Student: The target is a universal stress protein from Myxococcia.

Target sequence: MAPRVPARPDARSPRCSSRSRTVGSITRVERAMNLKILVPLDSTSTAADVLAAAIAEARWRGAGIVLLRAIDLPMEYPVEVYALSPNNVADILEENARTELSRVASGIPSDIPSSVLVEAGTPWRVICNVARGEDVAMVVMGAHDRRMLDGLLGTTASRVVNHIDRTVLVVRR

Starting minibinder: SEKEALKKKFREEFKKAYKENKDDMKKIAEEMGMDLDYDPDDEWDDEQDNFYLKFYIMFTVHMRRIKRQQ

Predicted complex (target, then binder):
């Protein structure tokens, strides 16, 4: 759509603000800002509720969604793992995580831009680091990974809220 | 034993990787909250073997992501 330059701008009070470059240029600048909502997911049963909340926020804000999986590993290994190639183990871990996130992403309406990201590390640290590195507008995450007395946040959510410098929406259902 | 031989081979592989990637490993360990107080002359117990194996796998995941973005 080619913008048109107005024919006769200044009738003695030419209101110049609506000249030929108004709509297209403004739209492209706004798209370059790219608002993002970070959605860290684990394999809990609350992923659907978290994603639904993220979709609602994305529509309201005009934002895209970044799905995140943190890869964290156990503290002990069978001796056979010592013989494996680190690259082959990394391939398996990344492929499994990306396959799961892509399955979840297929439930995001196609009009909402989305991407998946897999990072290694402790979940709360990964979430805070990615939120800063991707400069997200907010994080939408689940409330619980383990039941606390009095309905307090789970360990991951509690740590994120206490360390992050971005808005966090905690989904309790 | 075969178990000890596998761990010894891993320790040597990690030592080489650390020499080649020391700055990156220290940075990544800090970001992960892992205390990488590595001394190549120390003998490891099983807990240390597991700790460094975990770190090495996670470091590899991180470095593969960086290389894909270059």
């Amino acid at each position: 759509m080619a913008p048109r330059v107005p024919a006769r701008p200044d009738a003695r009070s030419p209101r110049c603000s609506s000249r030929s470059r108004t709509v297209g240029s403004i739209t492209r600048v706004e798209r370059a800002m790219n608002l993002k909502i970070l959605v860290p997911l684990d394999s809990t049963s609350t992923a659907a509720d978290v994603l639904a909340a993220a979709i609602a926020e994305a529509r309201w804000r005009g934002a895209g969604i970044v799905l995140l999986r943190a890869i964290d590993l156990p503290m002990e290994y069978p001796v056979e793992v010592y013989a494996l190639s680190p690259n082959n183990v990394a391939d398996i871990l990344e492929e499994n995580a990306r396959t799961e996130l892509s399955r979840v992403a297929s439930g995001i309406p196609s009009d909402i831009p989305s991407s998946v990201l897999v990072e290694a590390g402790t979940p709360w640290r990964v979430i805070c680091n990615v939120a800063r590195g991707e400069d997200v507008a907010m994080v939408v995450m689940g409330a619980h990974d383990r039941r606390m007395l009095d309905g307090l946040l789970g360990t991951t959510a509690s740590r994120v809220v206490n360390h992050i410098d971005r808005t966090v929406l905690v989904v309790r259902r | 034993s075969e178990k000890e031989a596998l761990k010894k081979k891993f320790r040597e592989e990690f030592k080489k990787a650390y020499k080649e990637n020391k700055d990156d490993m220290k940075k990544i360990a800090e970001e992960m909250g892992m205390d990488l107080d590595y001394d190549p002359d120390d003998e490891w117990d099983d807990e240390q073997d597991n700790f460094y194996l975990k770190f090495y796998i996670m470091f590899t995941v991180h470095m593969r992501r960086i290389k894909r973005q270059q």

Tutor: None of these binders has been made or tested, and all structures and binding effects are computed predictions.

Student: The first candidate is Asp49Ala, in the binder's second helix. Asp49 rests against target Tyr82 and hydrogen-bonds to it through the backbone. What happens?

Tutor: Predicted binding is reduced. Alanine keeps both interactions, so the contacts do not explain the loss.

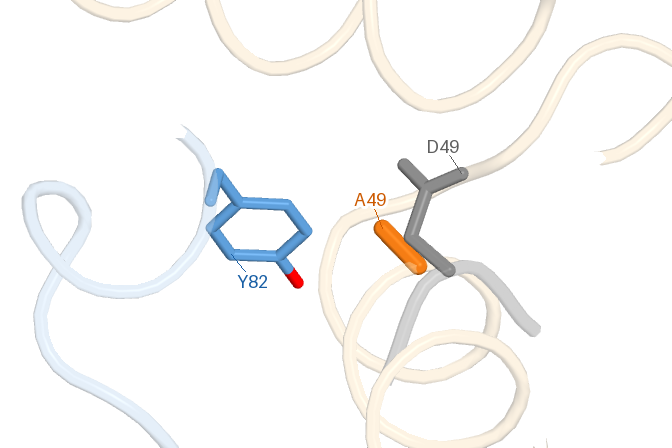
Asp49Ala beside target Tyr82, with the old side chain gray, the new one orange and target residues blue. In every panel, a dashed line is a polar contact in that particular model; the text counts only contacts that most of the models share.

Student: Later in that helix, Arg68 forms a salt bridge with target Glu94 but lies near the target's positive Arg98. What about Arg68Lys?

Tutor: Predicted binding is essentially unchanged. Lysine keeps the bridge and avoids the close approach to Arg98, with no clear benefit. The starting design stays.

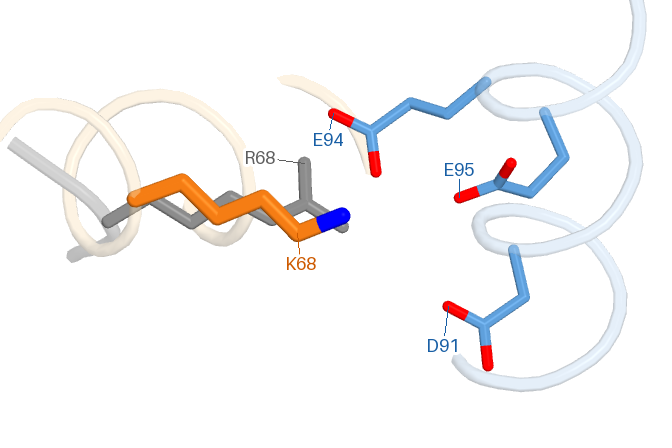
Arg68Lys with target Asp91, Glu94 and Glu95.

Student: Binder Arg64 forms salt bridges with Asp91 and Glu94 on a target helix. How does Arg64Tyr fare?

Tutor: It is strongly disfavored by the calculation, and no reliable binding arrangement emerges. Tyrosine has no positive charge to offer those acids, which probably matters.

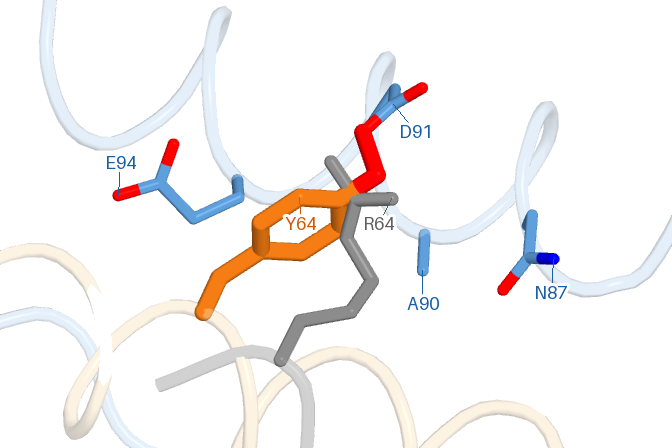
Arg64Tyr with target Asn87, Ala90, Asp91 and Glu94.

Student: Next is Leu53Gln. Leu53, on the binder's second helix, nestles against target Tyr77, Val81 and Tyr82.

Tutor: Predicted binding is greatly reduced, and the binder's placement becomes uncertain. A polar amide is probably a poor substitute for leucine among these hydrophobic groups.

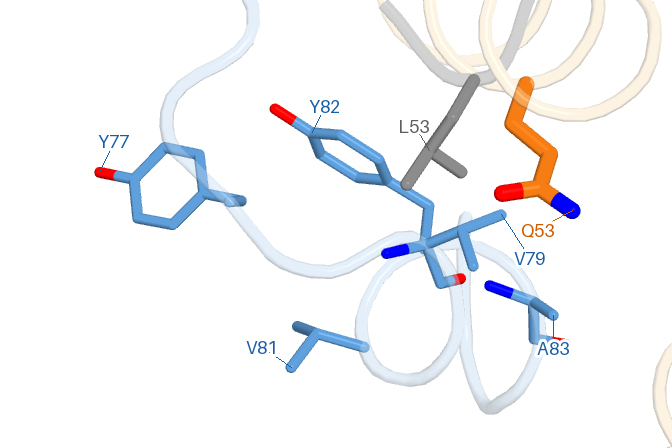
Leu53Gln with target Tyr77, Val81, Tyr82 and their neighbors.

Student: What about Ile57Gln/Arg64Phe? Binder Ile57 touches target Leu73 and Val89, while Arg64 pairs with the two acids.

Tutor: This is predicted to weaken binding sharply, leaving no dependable model of the complex. Either lost hydrophobic contact or lost charge pairing could be responsible.

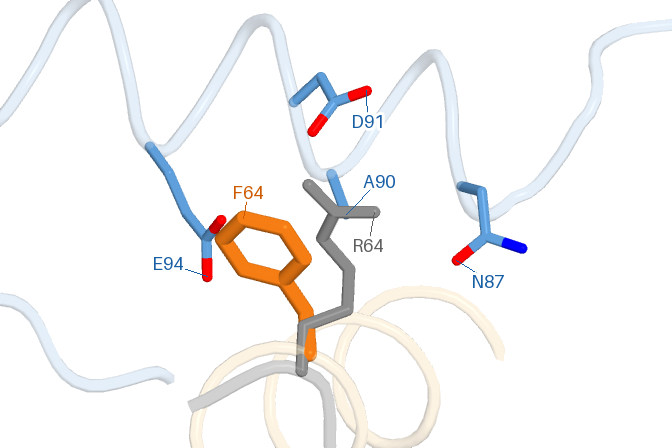
Arg64Phe, laid onto the earlier design's pose, with target Asn87, Ala90, Asp91 and Glu94.

Student: And Lys3Trp/Leu53Met? Lys3, in the binder's first helix, touches target Val79, and Leu53 lies against Val81 and the two tyrosines.

Tutor: The calculation strongly disfavors it and cannot place the binder with confidence. Methionine is hydrophobic but shaped differently from leucine, and tryptophan is bulky. Their effects cannot be separated.

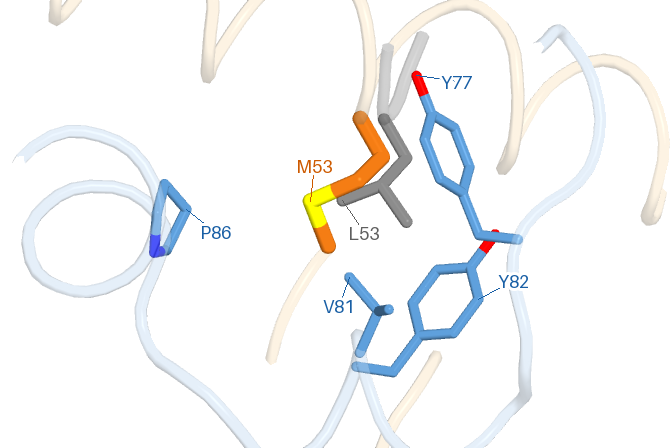
Leu53Met with target Tyr77, Val81, Tyr82 and Pro86.

Student: Now Leu6Glu/Lys54Tyr/Tyr56Asn/Arg65Ile. Binder Leu6 touches target Val79 and Ala83. Lys54 pairs with target Asp72, hydrogen-bonds to the Leu73 backbone, and lies along Leu73, Met75 and Tyr77. Tyr56 meets target Pro86, and Arg65 bridges to target Glu119.

Tutor: Predicted binding is greatly reduced, with no trustworthy bound structure. The edits remove salt-bridging groups and put a charge beside hydrophobic residues, but none can be singled out.

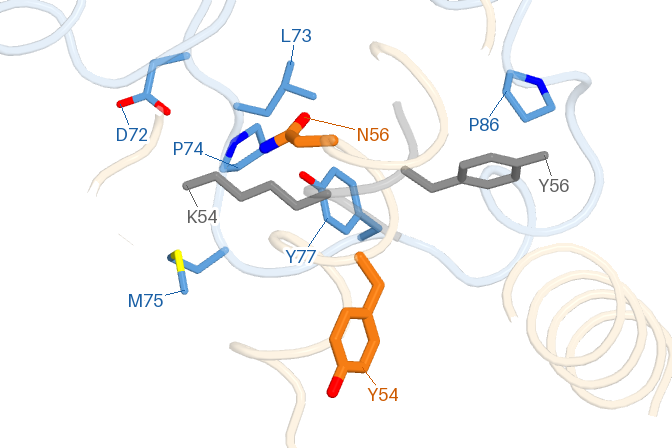
Lys54Tyr and Tyr56Asn, laid onto the earlier design's pose, with target Asp72 through Met75, Tyr77 and Pro86.

Student: What does Arg68Glu do, given that binder Arg68 sits between target Glu94 and Arg98?

Tutor: It leaves predicted binding about the same. Glu68 pairs with Arg98 instead of Glu94, and binder Arg64 gains contact with target Ala90. With a partner available for either charge, position 68 seems tolerant. The edit is not kept.

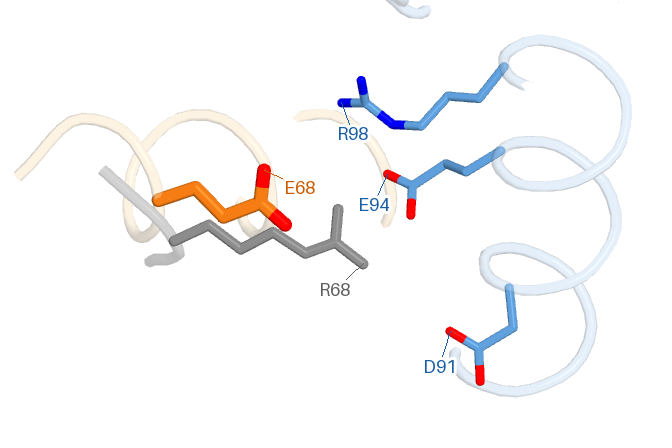
Arg68Glu with target Asp91, Glu94 and Arg98.

Student: And the same reversal at Arg64, the binder's partner for target Asp91 and Glu94: Arg64Glu?

Tutor: That is predicted to weaken binding. The salt bridges disappear, and Glu64 sits near the like-charged Asp91. Together with the tyrosine result, this suggests the site needs a positive charge.

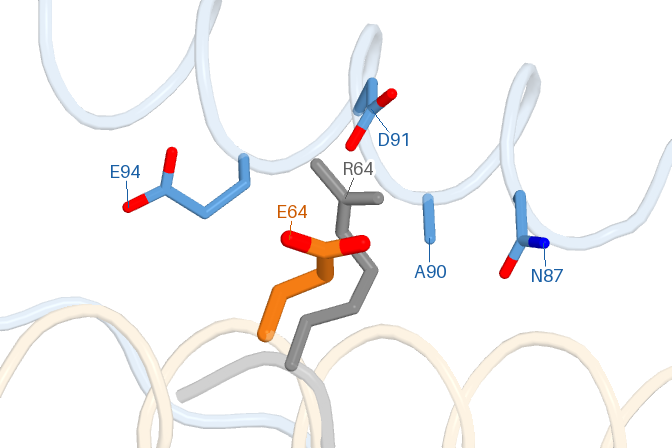
Arg64Glu with target Asn87, Ala90, Asp91 and Glu94.

Student: Asp49Gly removes the binder side chain resting on target Tyr82. What follows?

Tutor: The calculation disfavors it. The backbone hydrogen bond survives, but the packing goes, and binder Asn50 loses its bond to the target's Tyr77 backbone. Glycine may loosen the helix, though that cannot explain alanine's loss.

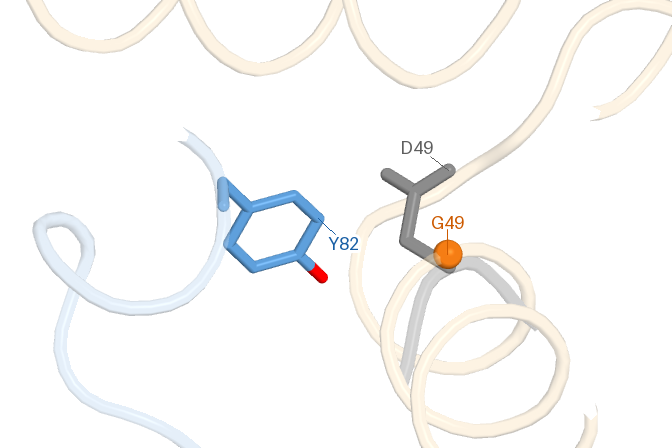
Asp49Gly beside target Tyr82.

Student: Consider Lys7Leu/Glu31Ala/Val61Ala/Arg65Lys. In the binder's first helix, Lys7 touches target Tyr82, and Glu31 grazes target Arg125 and Asn129. In the second, Val61 contacts target Ala90, Glu94 and Ala120, and Arg65 pairs with Glu119.

Tutor: Predicted binding is much reduced, and the docking is unreliable. Shrinking Val61 might leave a gap, but the other edits could matter as much.

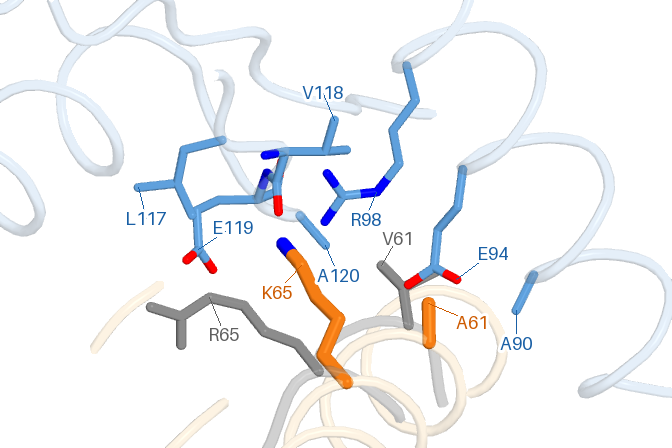
Arg65Lys and Val61Ala, laid onto the earlier design's pose, with target Ala90, Glu94, Arg98 and Leu117 through Ala120.

Student: What about Asn50Lys? Binder Asn50 lies against target Glu76 and Tyr77, hydrogen-bonding to the Tyr77 backbone and to Tyr82.

Tutor: It is strongly disfavored by the calculation, which finds no convincing complex. Asparagine's short amide both donates and accepts hydrogen bonds, and a long lysine probably cannot reproduce that geometry.

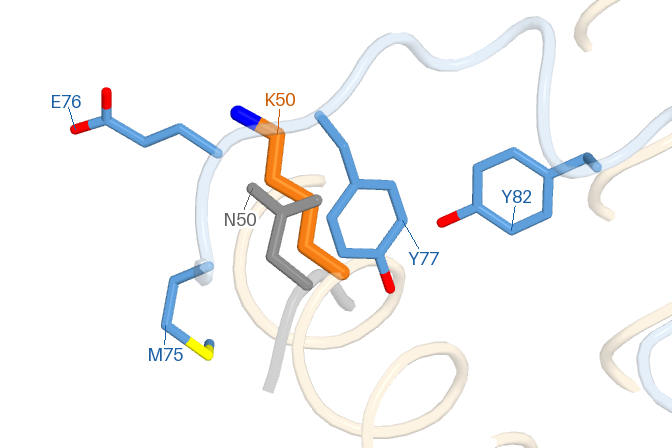
Asn50Lys with target Met75, Glu76, Tyr77 and Tyr82.

Student: Tyr56, on the binder's second helix, leans on target Pro86. How does Tyr56Arg do?

Tutor: Predicted binding is improved, making this the best design so far. Arginine still touches Pro86, and binder Asn50 gains contact with target Met75. No new salt bridge appears, so the contacts leave the gain largely unexplained.

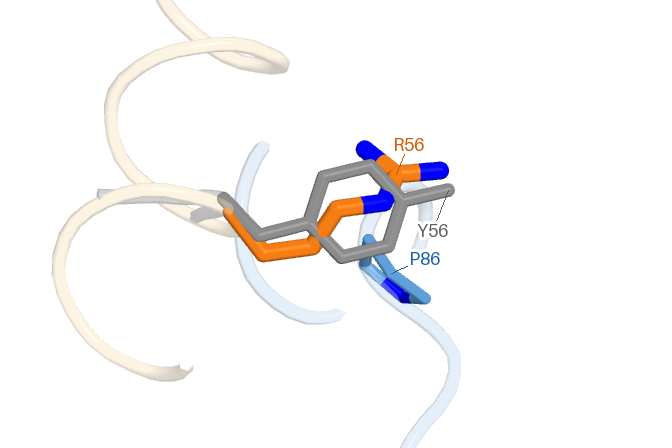
Tyr56Arg beside target Pro86.

Student: On that design, what about Lys3Tyr/Lys54Glu/Val61Ala/Arg64Glu? Binder Lys3 touches target Val79. Lys54 engages target Asp72, Leu73 and Tyr77, Val61 meets Ala90, Glu94 and Ala120, and Arg64 pairs with Asp91 and Glu94.

Tutor: They are predicted to weaken binding greatly, and the binder's position is unresolved. Both charge reversals would face target acids, so repulsion is plausible, though only Arg64Glu has been examined alone.

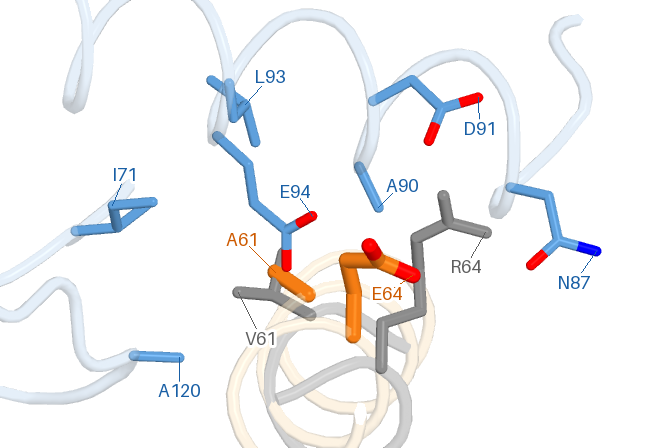
Arg64Glu and Val61Ala, laid onto the earlier design's pose, with nearby target residues including Ala90, Asp91, Glu94 and Ala120.

Student: Next is Met58Ile/Val61Phe. Binder Met58 touches target Leu73, Ala120 and Gly121, while Val61 sits against Ala90, Glu94 and Ala120.

Tutor: The calculation favors the pair, and both carry forward with Arg56. Ile58 keeps methionine's partners, while Phe61 keeps valine's and also reaches target Ile71, Val118 and Glu119. The ring plausibly fills space between the target's helix and strands, although neither edit is isolated.

Elsewhere, binder Met32 shifts from target Ala120 to Arg125 and Val126, and Ile57 gains Pro86. Binder Leu6 and Leu53 lose touch with target Val79 and Val81, respectively.

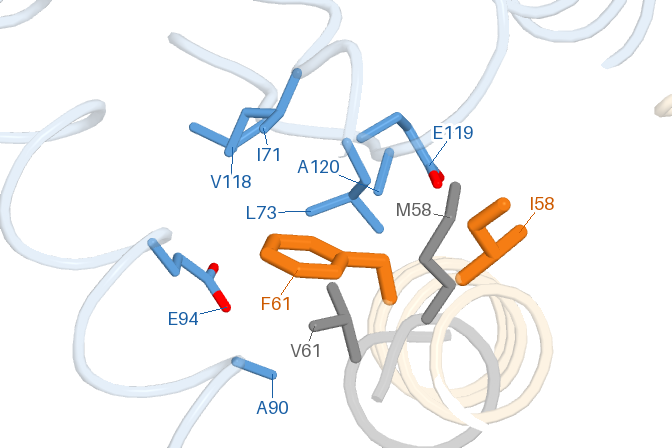
Val61Phe and Met58Ile with target Ile71, Leu73, Ala90, Glu94 and Val118 through Ala120.

Student: Binder Arg56 still rests on target Pro86. What does Arg56Phe do?

Tutor: Predicted binding is reduced, so arginine stays. Phenylalanine also touches Pro86, while nearby contacts shuffle: binder Thr60 trades target Ala90 for Pro86, Ile57 loses Pro86, Leu53 regains Val81, and Arg64 gains Ala90. Both aromatic residues trail arginine here, perhaps because a flexible, charged side chain suits this spot better.

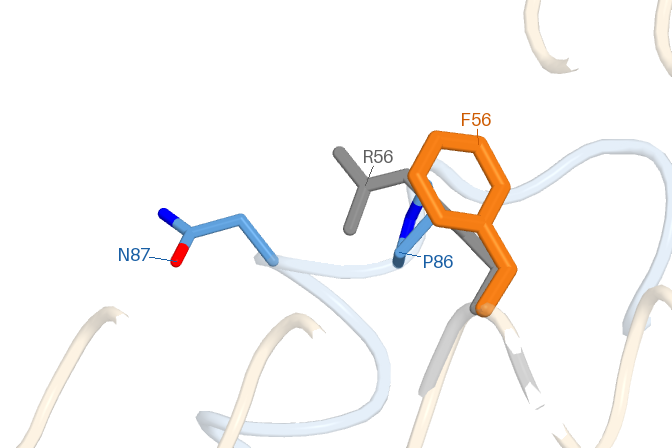
Arg56Phe with target Pro86 and Asn87.

Student: What about Glu31Gln/Met32Gln/Asp49Ala/Thr60Ile? Binder Glu31 only brushes target Arg125 and Asn129, and Met32 lies against Arg125, Val126 and Asn129. Asp49 contacts target Tyr82. Thr60 hydrogen-bonds to target Asn87 and touches it and Ala90.

Tutor: The combination is predicted to strengthen binding and is kept. Gln31 makes a backbone hydrogen bond with target Asn129. Gln32 bonds to the target's Thr122 backbone and, through its own backbone, to Arg125. Ala49 retains its Tyr82 contacts. Ile60 gives up threonine's hydrogen bond but touches target Pro86, Asn87 and Ala90.

Meanwhile, binder Arg64 now hydrogen-bonds to Asn87, Leu6 reaches Tyr82, and Phe10 gains Pro86 as Ile57 loses it. The new bonds and packing may both help, but no single edit earns the credit. Asp49Ala was disfavored alone, so it may be a cost the others outweigh.

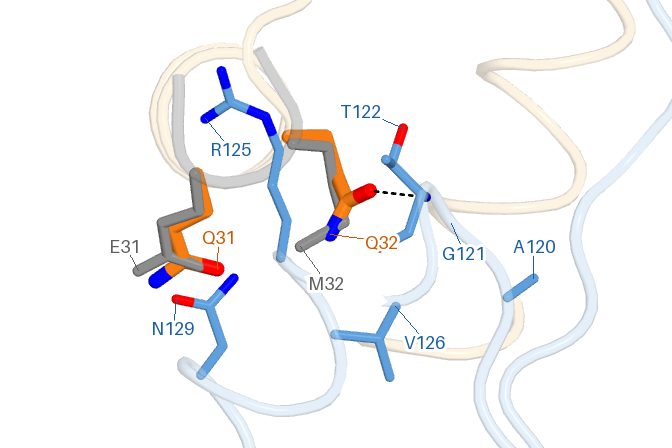
Met32Gln and Glu31Gln with target Ala120 through Thr122, Arg125, Val126 and Asn129.

Student: Which design is best overall?

Tutor: That last one, carrying Glu31Gln/Met32Gln/Asp49Ala/Tyr56Arg/Met58Ile/Thr60Ile/Val61Phe. Its predicted binding is greatly improved over the start, and its interface is modelled with confidence.

Final sequence: SEKEALKKKFREEFKKAYKENKDDMKKIAEQQGMDLDYDPDDEWDDEQANFYLKFRIIFIFHMRRIKRQQ

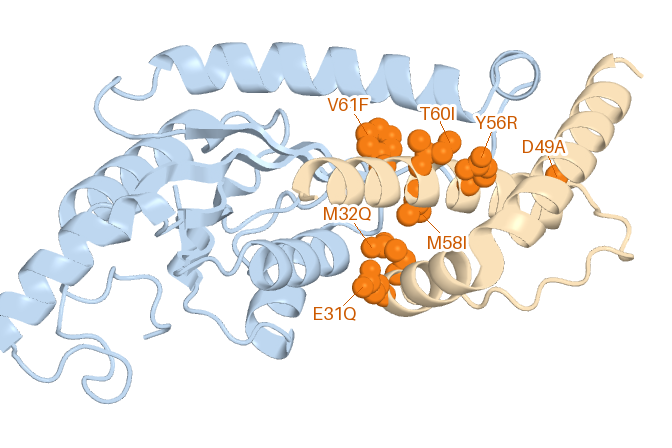
The whole final complex, with the target pale blue, the binder pale orange and side chains that differ from the start as orange spheres.

Student: What does this target want from a binder?

Tutor: The predictions favor a hydrophobic face along the binder's second helix: Leu53 against target Tyr77 and Tyr82, Ile57 and Ile58 around Leu73, Ile60 by Pro86 and Ala90, and a large Phe61 reaching Ile71 and Val118. Of these, only position 53 was edited alone.

Around that face, they favor a short hydrogen-bonding Asn50, a positive Arg64 facing target Asp91 and Glu94, and arginine over an aromatic ring at binder position 56. With less direct evidence, they support binder Lys54 bonding to the target's Leu73 backbone, Arg65 near target Glu119 and Glu134, and glutamines at binder positions 31 and 32. The binder's first helix also covers target Tyr82, and binder position 68 tolerates either charge.

The predictions argue against a polar residue at binder position 53, a long charged one at 50, an acid or aromatic ring at 64, and trimming Asp49 on its own.